Side-chain swaps in a minibinder against a Brachybacterium MarR-type protein

The target is an HTH MarR-type domain-containing protein from Brachybacterium, possibly one domain of it. Structures and gains or losses in binding are all computed, and none has been checked by experiment.

Target sequence: MSVPRNVSALIPVVAREHRSLAGELLQPLGLYPGQELALMLLAESSPRSLAELAEILHVTAPTMTVMIQRMEKKGLVTKERSTENRRQVEVRLTVEGERTHERVLGLWDTLDARTVSHLSPAEQVELQRLLRLTLDGVREAAEG

Starting design: MKRRFSAGEFVEAVERILEERGRRMTYVHAQLILYLYDYNVARRGEVTDEEFQRAVERAVRIVSR

Predicted complex (target, then binder):
Amino acid sequence: MSVPRNVSALIPVVAREHRSLAGELLQPLGLYPGQELALMLLAESSPRSLAELAEILHVTAPTMTVMIQRMEKKGLVTKERSTENRRQVEVRLTVEGERTHERVLGLWDTLDARTVSHLSPAEQVELQRLLRLTLDGVREAAEG
Amino acid sequence: MKRRFSAGEFVEAVERILEERGRRMTYVHAQLILYLYDYNVARRGEVTDEEFQRAVERAVRIVSR
């Protein structure tokens, strides 16, 4: 039986498997998903408030607190009270945190190669074009 | 003048600047850019072109580190 695959149904499946692969690549560095994003934010500007990190990454404050505590135990960040508002927690990137961020930057070439491993260079270019057209279509349909 | 900007428009604008600088958008860049879109653009509803461009430039700076 040959039935055309529904492109709309493949999108969430590909996205989930892709995210899982990214998580697998982070595990040897001792990172859980989300921690690499916190490192990127702190590498751009450190310190940052814990509340700001939670808002940007769209997680609850308790969830961010647990994430930051785990990162602190690994020596990637430190927590400090704000000198201006002693109730606010500031998160600072450590030297080891910066080194870990740099190592994470090196993982994405591997992720990219695995993502397209079954595609020729020409197929990769065409897929990129088609994904952009699909994105444009979804965007226009969602807007009135 | 204000309008609503989509996530696709935001990602495309950031990617264009990265490409002009010889940089490639990676998986983690795209993830963070979508969070920054939600935080700086989407939750405000409609924004001016200037406000949108400032959000794009902030995202570029963050992901370029």

The binder has 65 residues and three helices. In the loop after helix 1, Thr26, Tyr27 and Val28 gather around target Trp108, while Arg24 pairs with target Asp109 and Asp112. Helix 2 lays Leu32 on target Met40 and Leu41, and Tyr35 and Tyr39 along target residues 55 to 58. Helix 3 adds Ile62 against target Leu41 and Glu44, and Val63 against target Met40. Each mutant is built on, and compared with, the best design so far, called the working design.

Val28Ile/Leu32Phe is expected to be a weaker binder. Both positions originally touch target Met40, and with both enlarged the model finds no reliable placement for the binder. Crowding is possible, but either swap could be responsible.

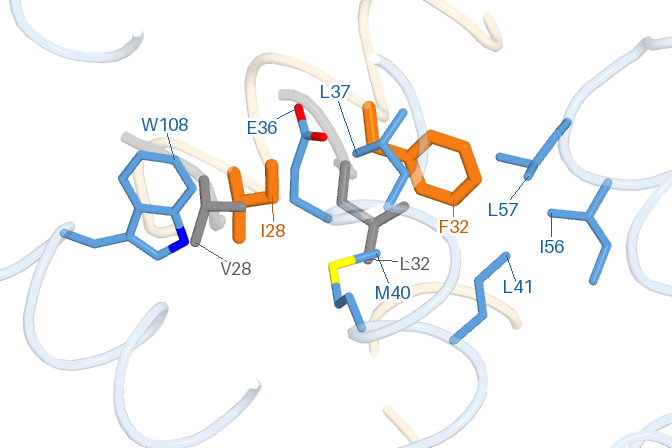
Leu32Phe and Val28Ile near target Met40, Leu41 and Trp108, with old side chains gray, new ones orange and target residues blue. Dashes in these pictures mark polar contacts in a single prediction; the description keeps to bonds found in a majority of the models.

Gly8Met/Val28Phe/Gln31Ser/Arg61Lys is also expected to bind more weakly, and its docking is uncertain. Gly8, Gln31 and Arg61 only graze the target, whereas Val28 rests on target Met40 and Trp108. A phenyl ring may be too much for that space.

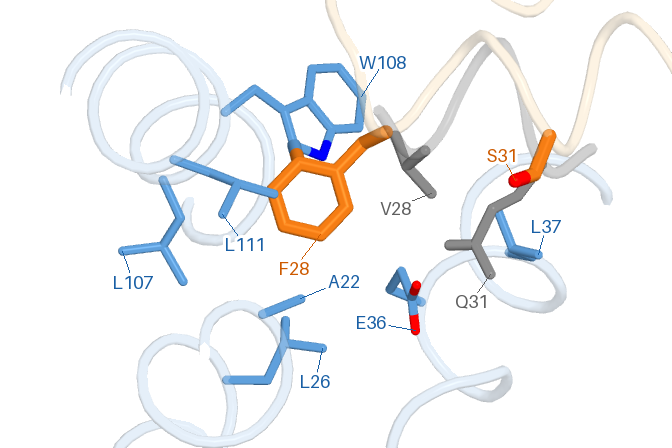
Val28Phe and Gln31Ser with target Glu36, Leu37 and Trp108.

For Gly8Pro/Glu12Asp/Tyr35Glu/Arg43Leu, the prediction is weaker binding, again without a settled pose. Tyr35 covers target Leu37, Ile56, Leu57 and His58, a largely greasy surface that would poorly suit a carboxylate. Proline could also disturb helix 1.

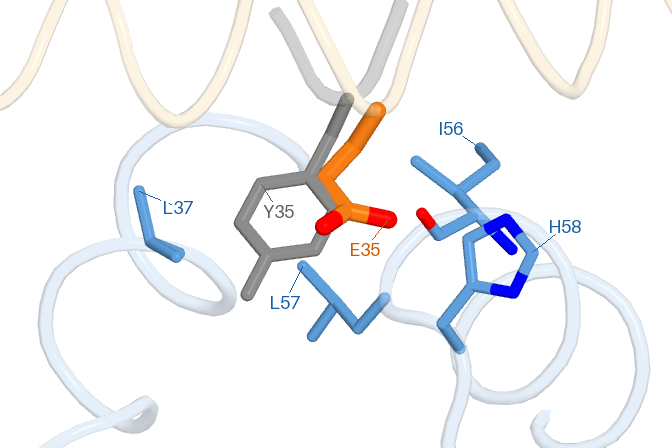
Tyr35Glu beside target Leu37, Ile56, Leu57 and His58.

Glu15Ile/Leu32Met/Leu36Tyr/Arg65Met is expected to be a weaker binder. It removes the charges that link Glu15 to target Arg132 and Arg65 to target Glu98, and alters helix 2 as well. With no dependable model of the complex, the cause stays open.

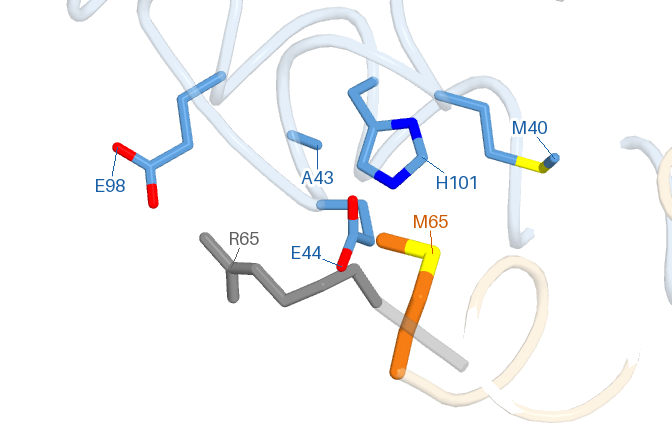
Arg65Met with target Ala43, Glu44, Glu98 and His101.

Weaker binding is expected of Gly8Phe/Leu36Phe. Gly8 just brushes target Leu135, and Leu36 target Ile56. Rings might fill such gaps, but no clear binding arrangement emerges, so there may be too little room.

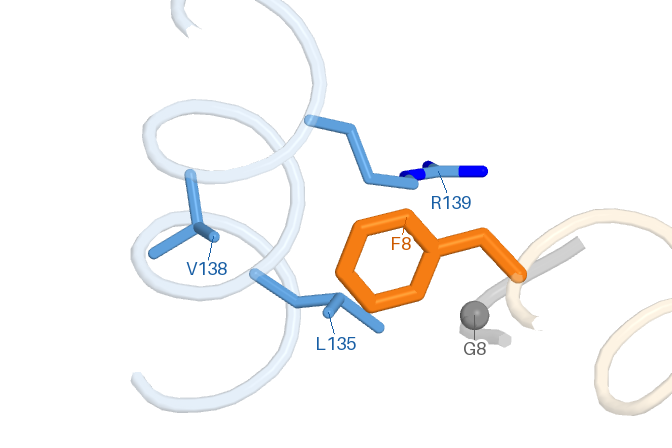
Gly8Phe near target Leu135, Val138 and Arg139.

Asn40Tyr/Arg65Tyr is expected to be a stronger binder and becomes the working design. Position 40 makes no lasting contact before or after. Tyr65 still lies against target Ala43 and Glu44, but gives up arginine's salt bridge to target Glu98 and the hydrogen bonds to target Ala43 and His101. The contacts do not explain the gain.

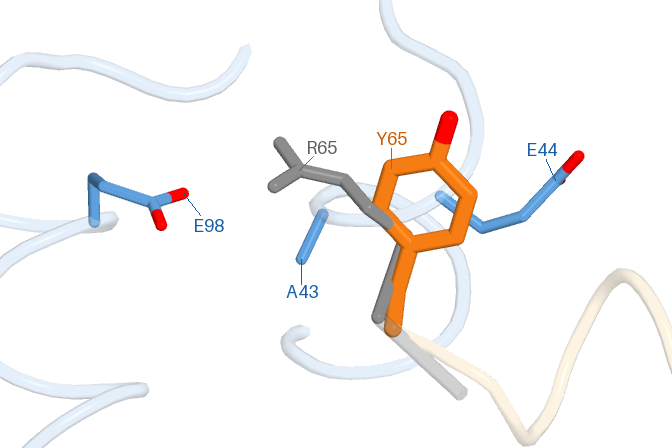
Arg65Tyr with target Ala43, Glu44 and Glu98.

Val28Ala/Leu32Phe is expected to be a much weaker binder, with no trustworthy pose. Alanine offers less surface to target Met40 and Trp108 than valine does. Larger and smaller residues at 28 have now both accompanied losses, suggesting a close fit for valine, though none was tried alone.

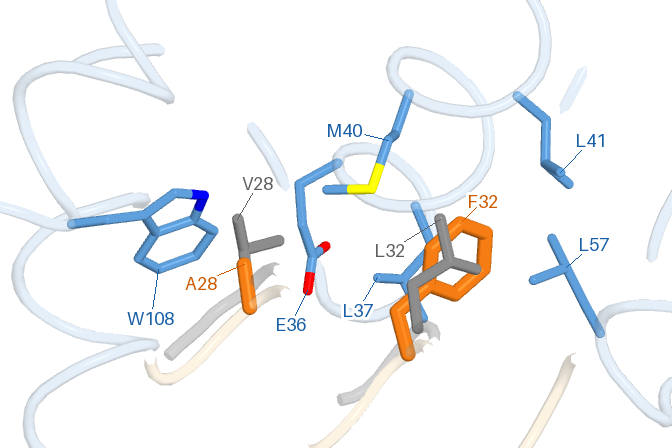
Leu32Phe and Val28Ala by target Met40, Leu41 and Trp108.

Gln31Glu/Tyr35Met is expected to bind more weakly. Glu31 turns a glancing contact into a salt bridge with target Arg19. Met35 keeps target Leu37 and Leu57 but loses target His58, and Ser6 leaves target Arg139. The new charge pair apparently fails to offset the lost packing.

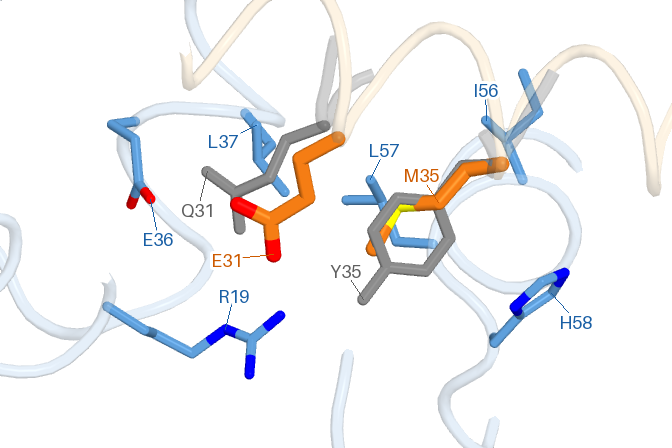
Tyr35Met and Gln31Glu with target Arg19, Leu37, Leu57 and His58.

Val11Ile/Thr26Val/Leu32Phe/Tyr35Met is expected to be a stronger binder, and all four swaps are carried forward. Phe32 keeps leucine's contacts with target Met40 and Leu41 and extends to target Leu37 and Leu57. Met35 leaves target Leu37 and sits on target Leu57 and His58. Val26, with a methyl in place of threonine's hydroxyl, touches target Met40 as well as Trp108, while Ile11 only skims target Arg139.

Elsewhere, Tyr39 meets target Glu52, Tyr40 hydrogen-bonds to target Arg48, and Arg58 pairs with target Glu44. Val28 loses target Trp108, Ser6 target Arg139, and Tyr65 target Ala43. Phe32 and Met35 each appeared in losing mutants, so context seems to matter: the slimmer methionine may make room for the ring, with Val28 retained nearby. No single swap can be credited.

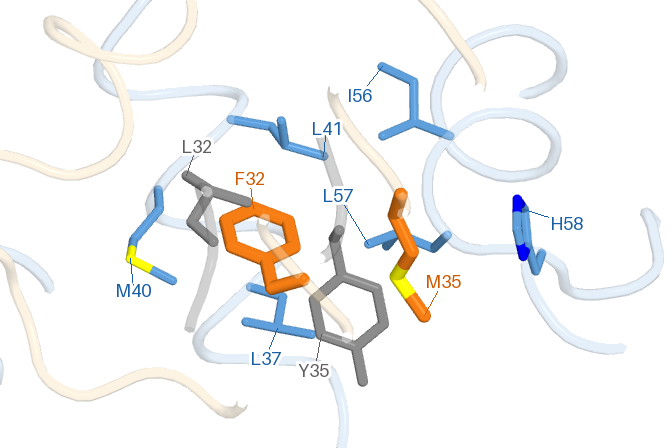
Leu32Phe and Tyr35Met against target Leu37, Met40, Leu41, Leu57 and His58.

Gln31Glu/Arg43Lys is expected to bind about as well as the working design and is not kept. Glu31 again pairs with target Arg19, and Lys43 forms a salt bridge with target Glu55, which arginine hardly reached. Such pairs may only repay the cost of shedding water.

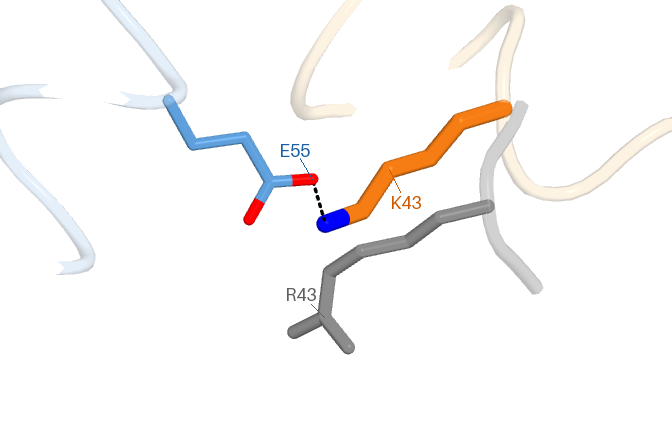
Arg43Lys beside target Glu55.

Tyr27His/Tyr39Gln/Tyr40His/Tyr65Gln is expected to be a weaker binder. His27 keeps target His18, Trp108 and Leu111 but loses target Ala22. Gln39 gives up the packing on target Glu52, Glu55 and Ile56 and the hydrogen bond to target Glu52, while His40 misses target Arg48. Tyr65, by now resting on target Leu105 and Trp108 and bonded to target Asp109, gives way to a glutamine beside target Ala43 and Glu44. The binder shifts, gaining contacts with target Leu135 and Asp136 but breaking the bridge from Arg58 to target Glu44. The shorter replacements probably lack tyrosine's reach and broad face.

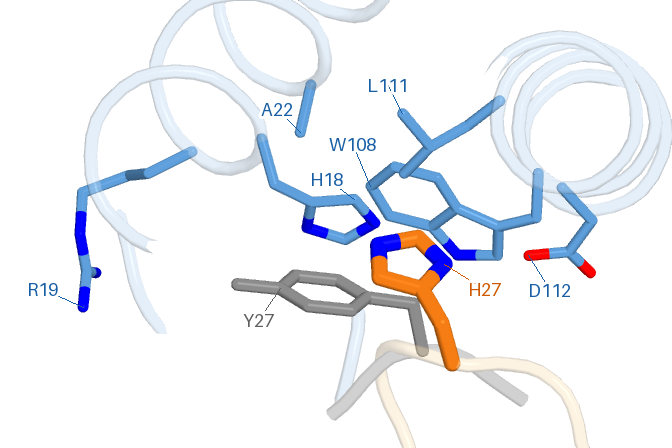
Tyr27His among target His18, Ala22, Trp108 and Leu111.

Leu34Glu/Thr48Ser leaves expected binding essentially unchanged and is set aside. Neither position, in helix 2 or the following loop, holds a contact with the target in either form.

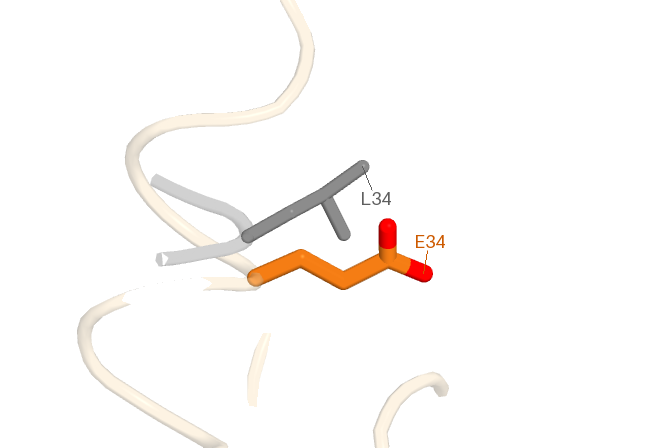
Leu34Glu, with no target residue near enough to draw.

A much weaker binder is expected from His29Asn/Phe32Tyr. Asn29 loses histidine's packing on target Arg19. Tyr32 gains a hydrogen bond to target Glu36 and keeps target Leu37 and Met40, but leaves target Leu41 and Leu57. Its hydroxyl may draw the ring away from this nonpolar patch, although the loss at 29 could also matter.

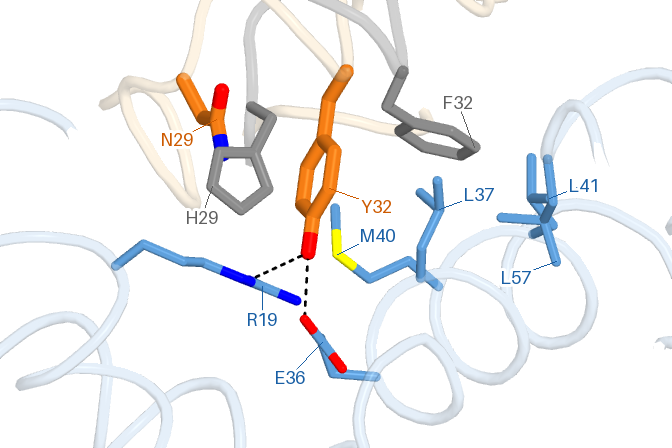
Phe32Tyr and His29Asn with target Arg19, Glu36, Leu41 and Leu57.

Tyr39Phe/Tyr65Ile is expected to bind more weakly. Phe39 preserves the packing on target Glu52, Glu55 and Ile56 but cannot hydrogen-bond to target Glu52. Ile65 scarcely reaches target Leu105 and loses target Trp108 and Asp109, and Val26 slips off target Met40. Both tyrosines seem useful for combining a ring with a hydroxyl that can bond to a carboxylate.

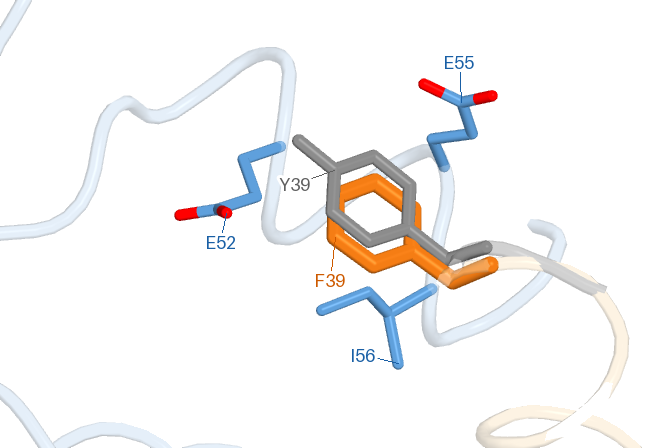
Tyr39Phe along target Glu52, Glu55 and Ile56.

Arg23Lys/Phe32Leu/Met35Arg/Arg58Lys is expected to be a far weaker binder. Leu32 retreats from target Leu37 and Leu57. Arg35 lies on target Ile56 and Leu57, bonding to the latter's backbone, but leaves target His58. Lys58 drops the salt bridge to target Glu44, and position 23 stays out of contact. The binder moves, with its N-terminal part gaining hydrogen bonds to target Gln128 and Asp136, while Val26, Tyr39 and Tyr40 lose contacts. Thinner packing at the center is a plausible cause.

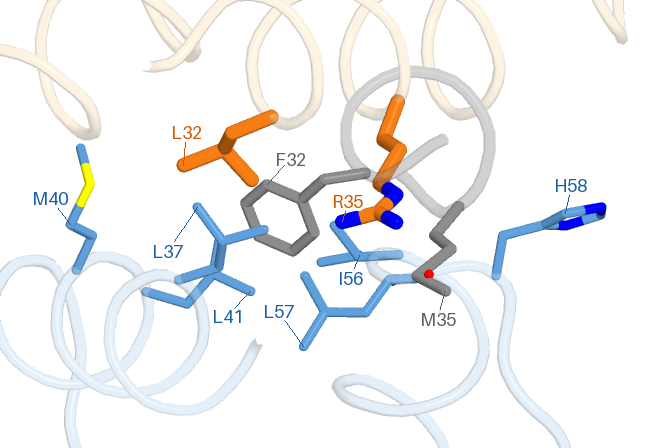
Phe32Leu and Met35Arg near target Leu37, Met40, Leu41, Leu57 and His58.

Arg54Glu/Val63Leu is expected to be a stronger binder and is kept. At this stage neither helix 3 position has a persistent target contact, before or after the swap. A salt bridge appears between Glu19 and target Arg132. The swaps may act through the binder's own packing or charge, but their contacts offer no direct explanation.

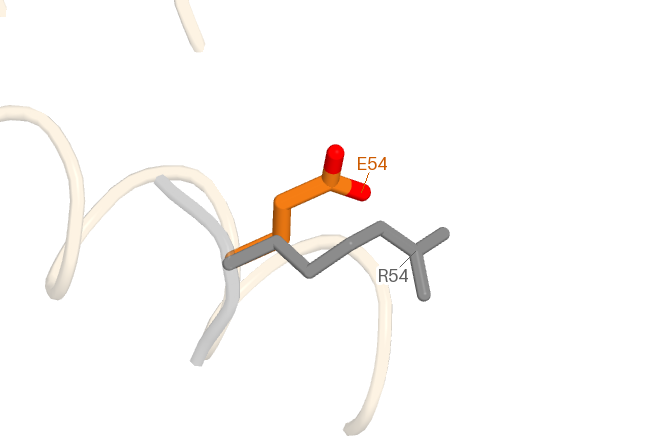
Arg54Glu, with no target residue close enough to show.

This last mutant is the best design overall. It has a confidently modelled interface and is expected to be a far stronger binder than the start, carrying Val11Ile/Thr26Val/Leu32Phe/Tyr35Met/Asn40Tyr/Arg54Glu/Val63Leu/Arg65Tyr.

Final design: MKRRFSAGEFIEAVERILEERGRRMVYVHAQFILMLYDYYVARRGEVTDEEFQEAVERAVRILSY

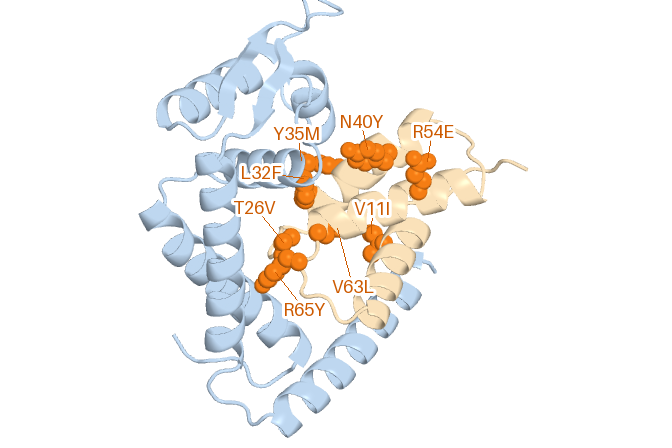
The final complex, with the target pale blue, the binder pale orange and side chains that differ from the start as orange spheres.

For this target, the predictions favor a nonpolar center, though the evidence comes from combined swaps. Phe32 spans target Leu37, Met40, Leu41 and Leu57, with flexible Met35 beside it on target Leu57 and His58. Compact valines at 26 and 28 cover target Met40, Tyr27 lies against target His18, Trp108 and Leu111, and Ile62 meets target Leu41.

Around that center, they favor tyrosines at 39, 40 and 65, which hydrogen-bond to target Glu52, Arg48 and Asp109 respectively, and His29 against target Arg19. Complementary charges complete the modelled interface: Glu15 and Glu19 face target Arg139 and Arg132, Arg24 faces target Asp109, and Arg58 and Arg61 face target Glu44.

The predictions argue against resizing Val28, putting a hydroxyl on Phe32, placing a charge at 35, enlarging position 8 or replacing the interface tyrosines. Extra salt bridges from positions 31 and 43 bring no predicted gain, and new polar contacts do not appear to make up for lost central packing.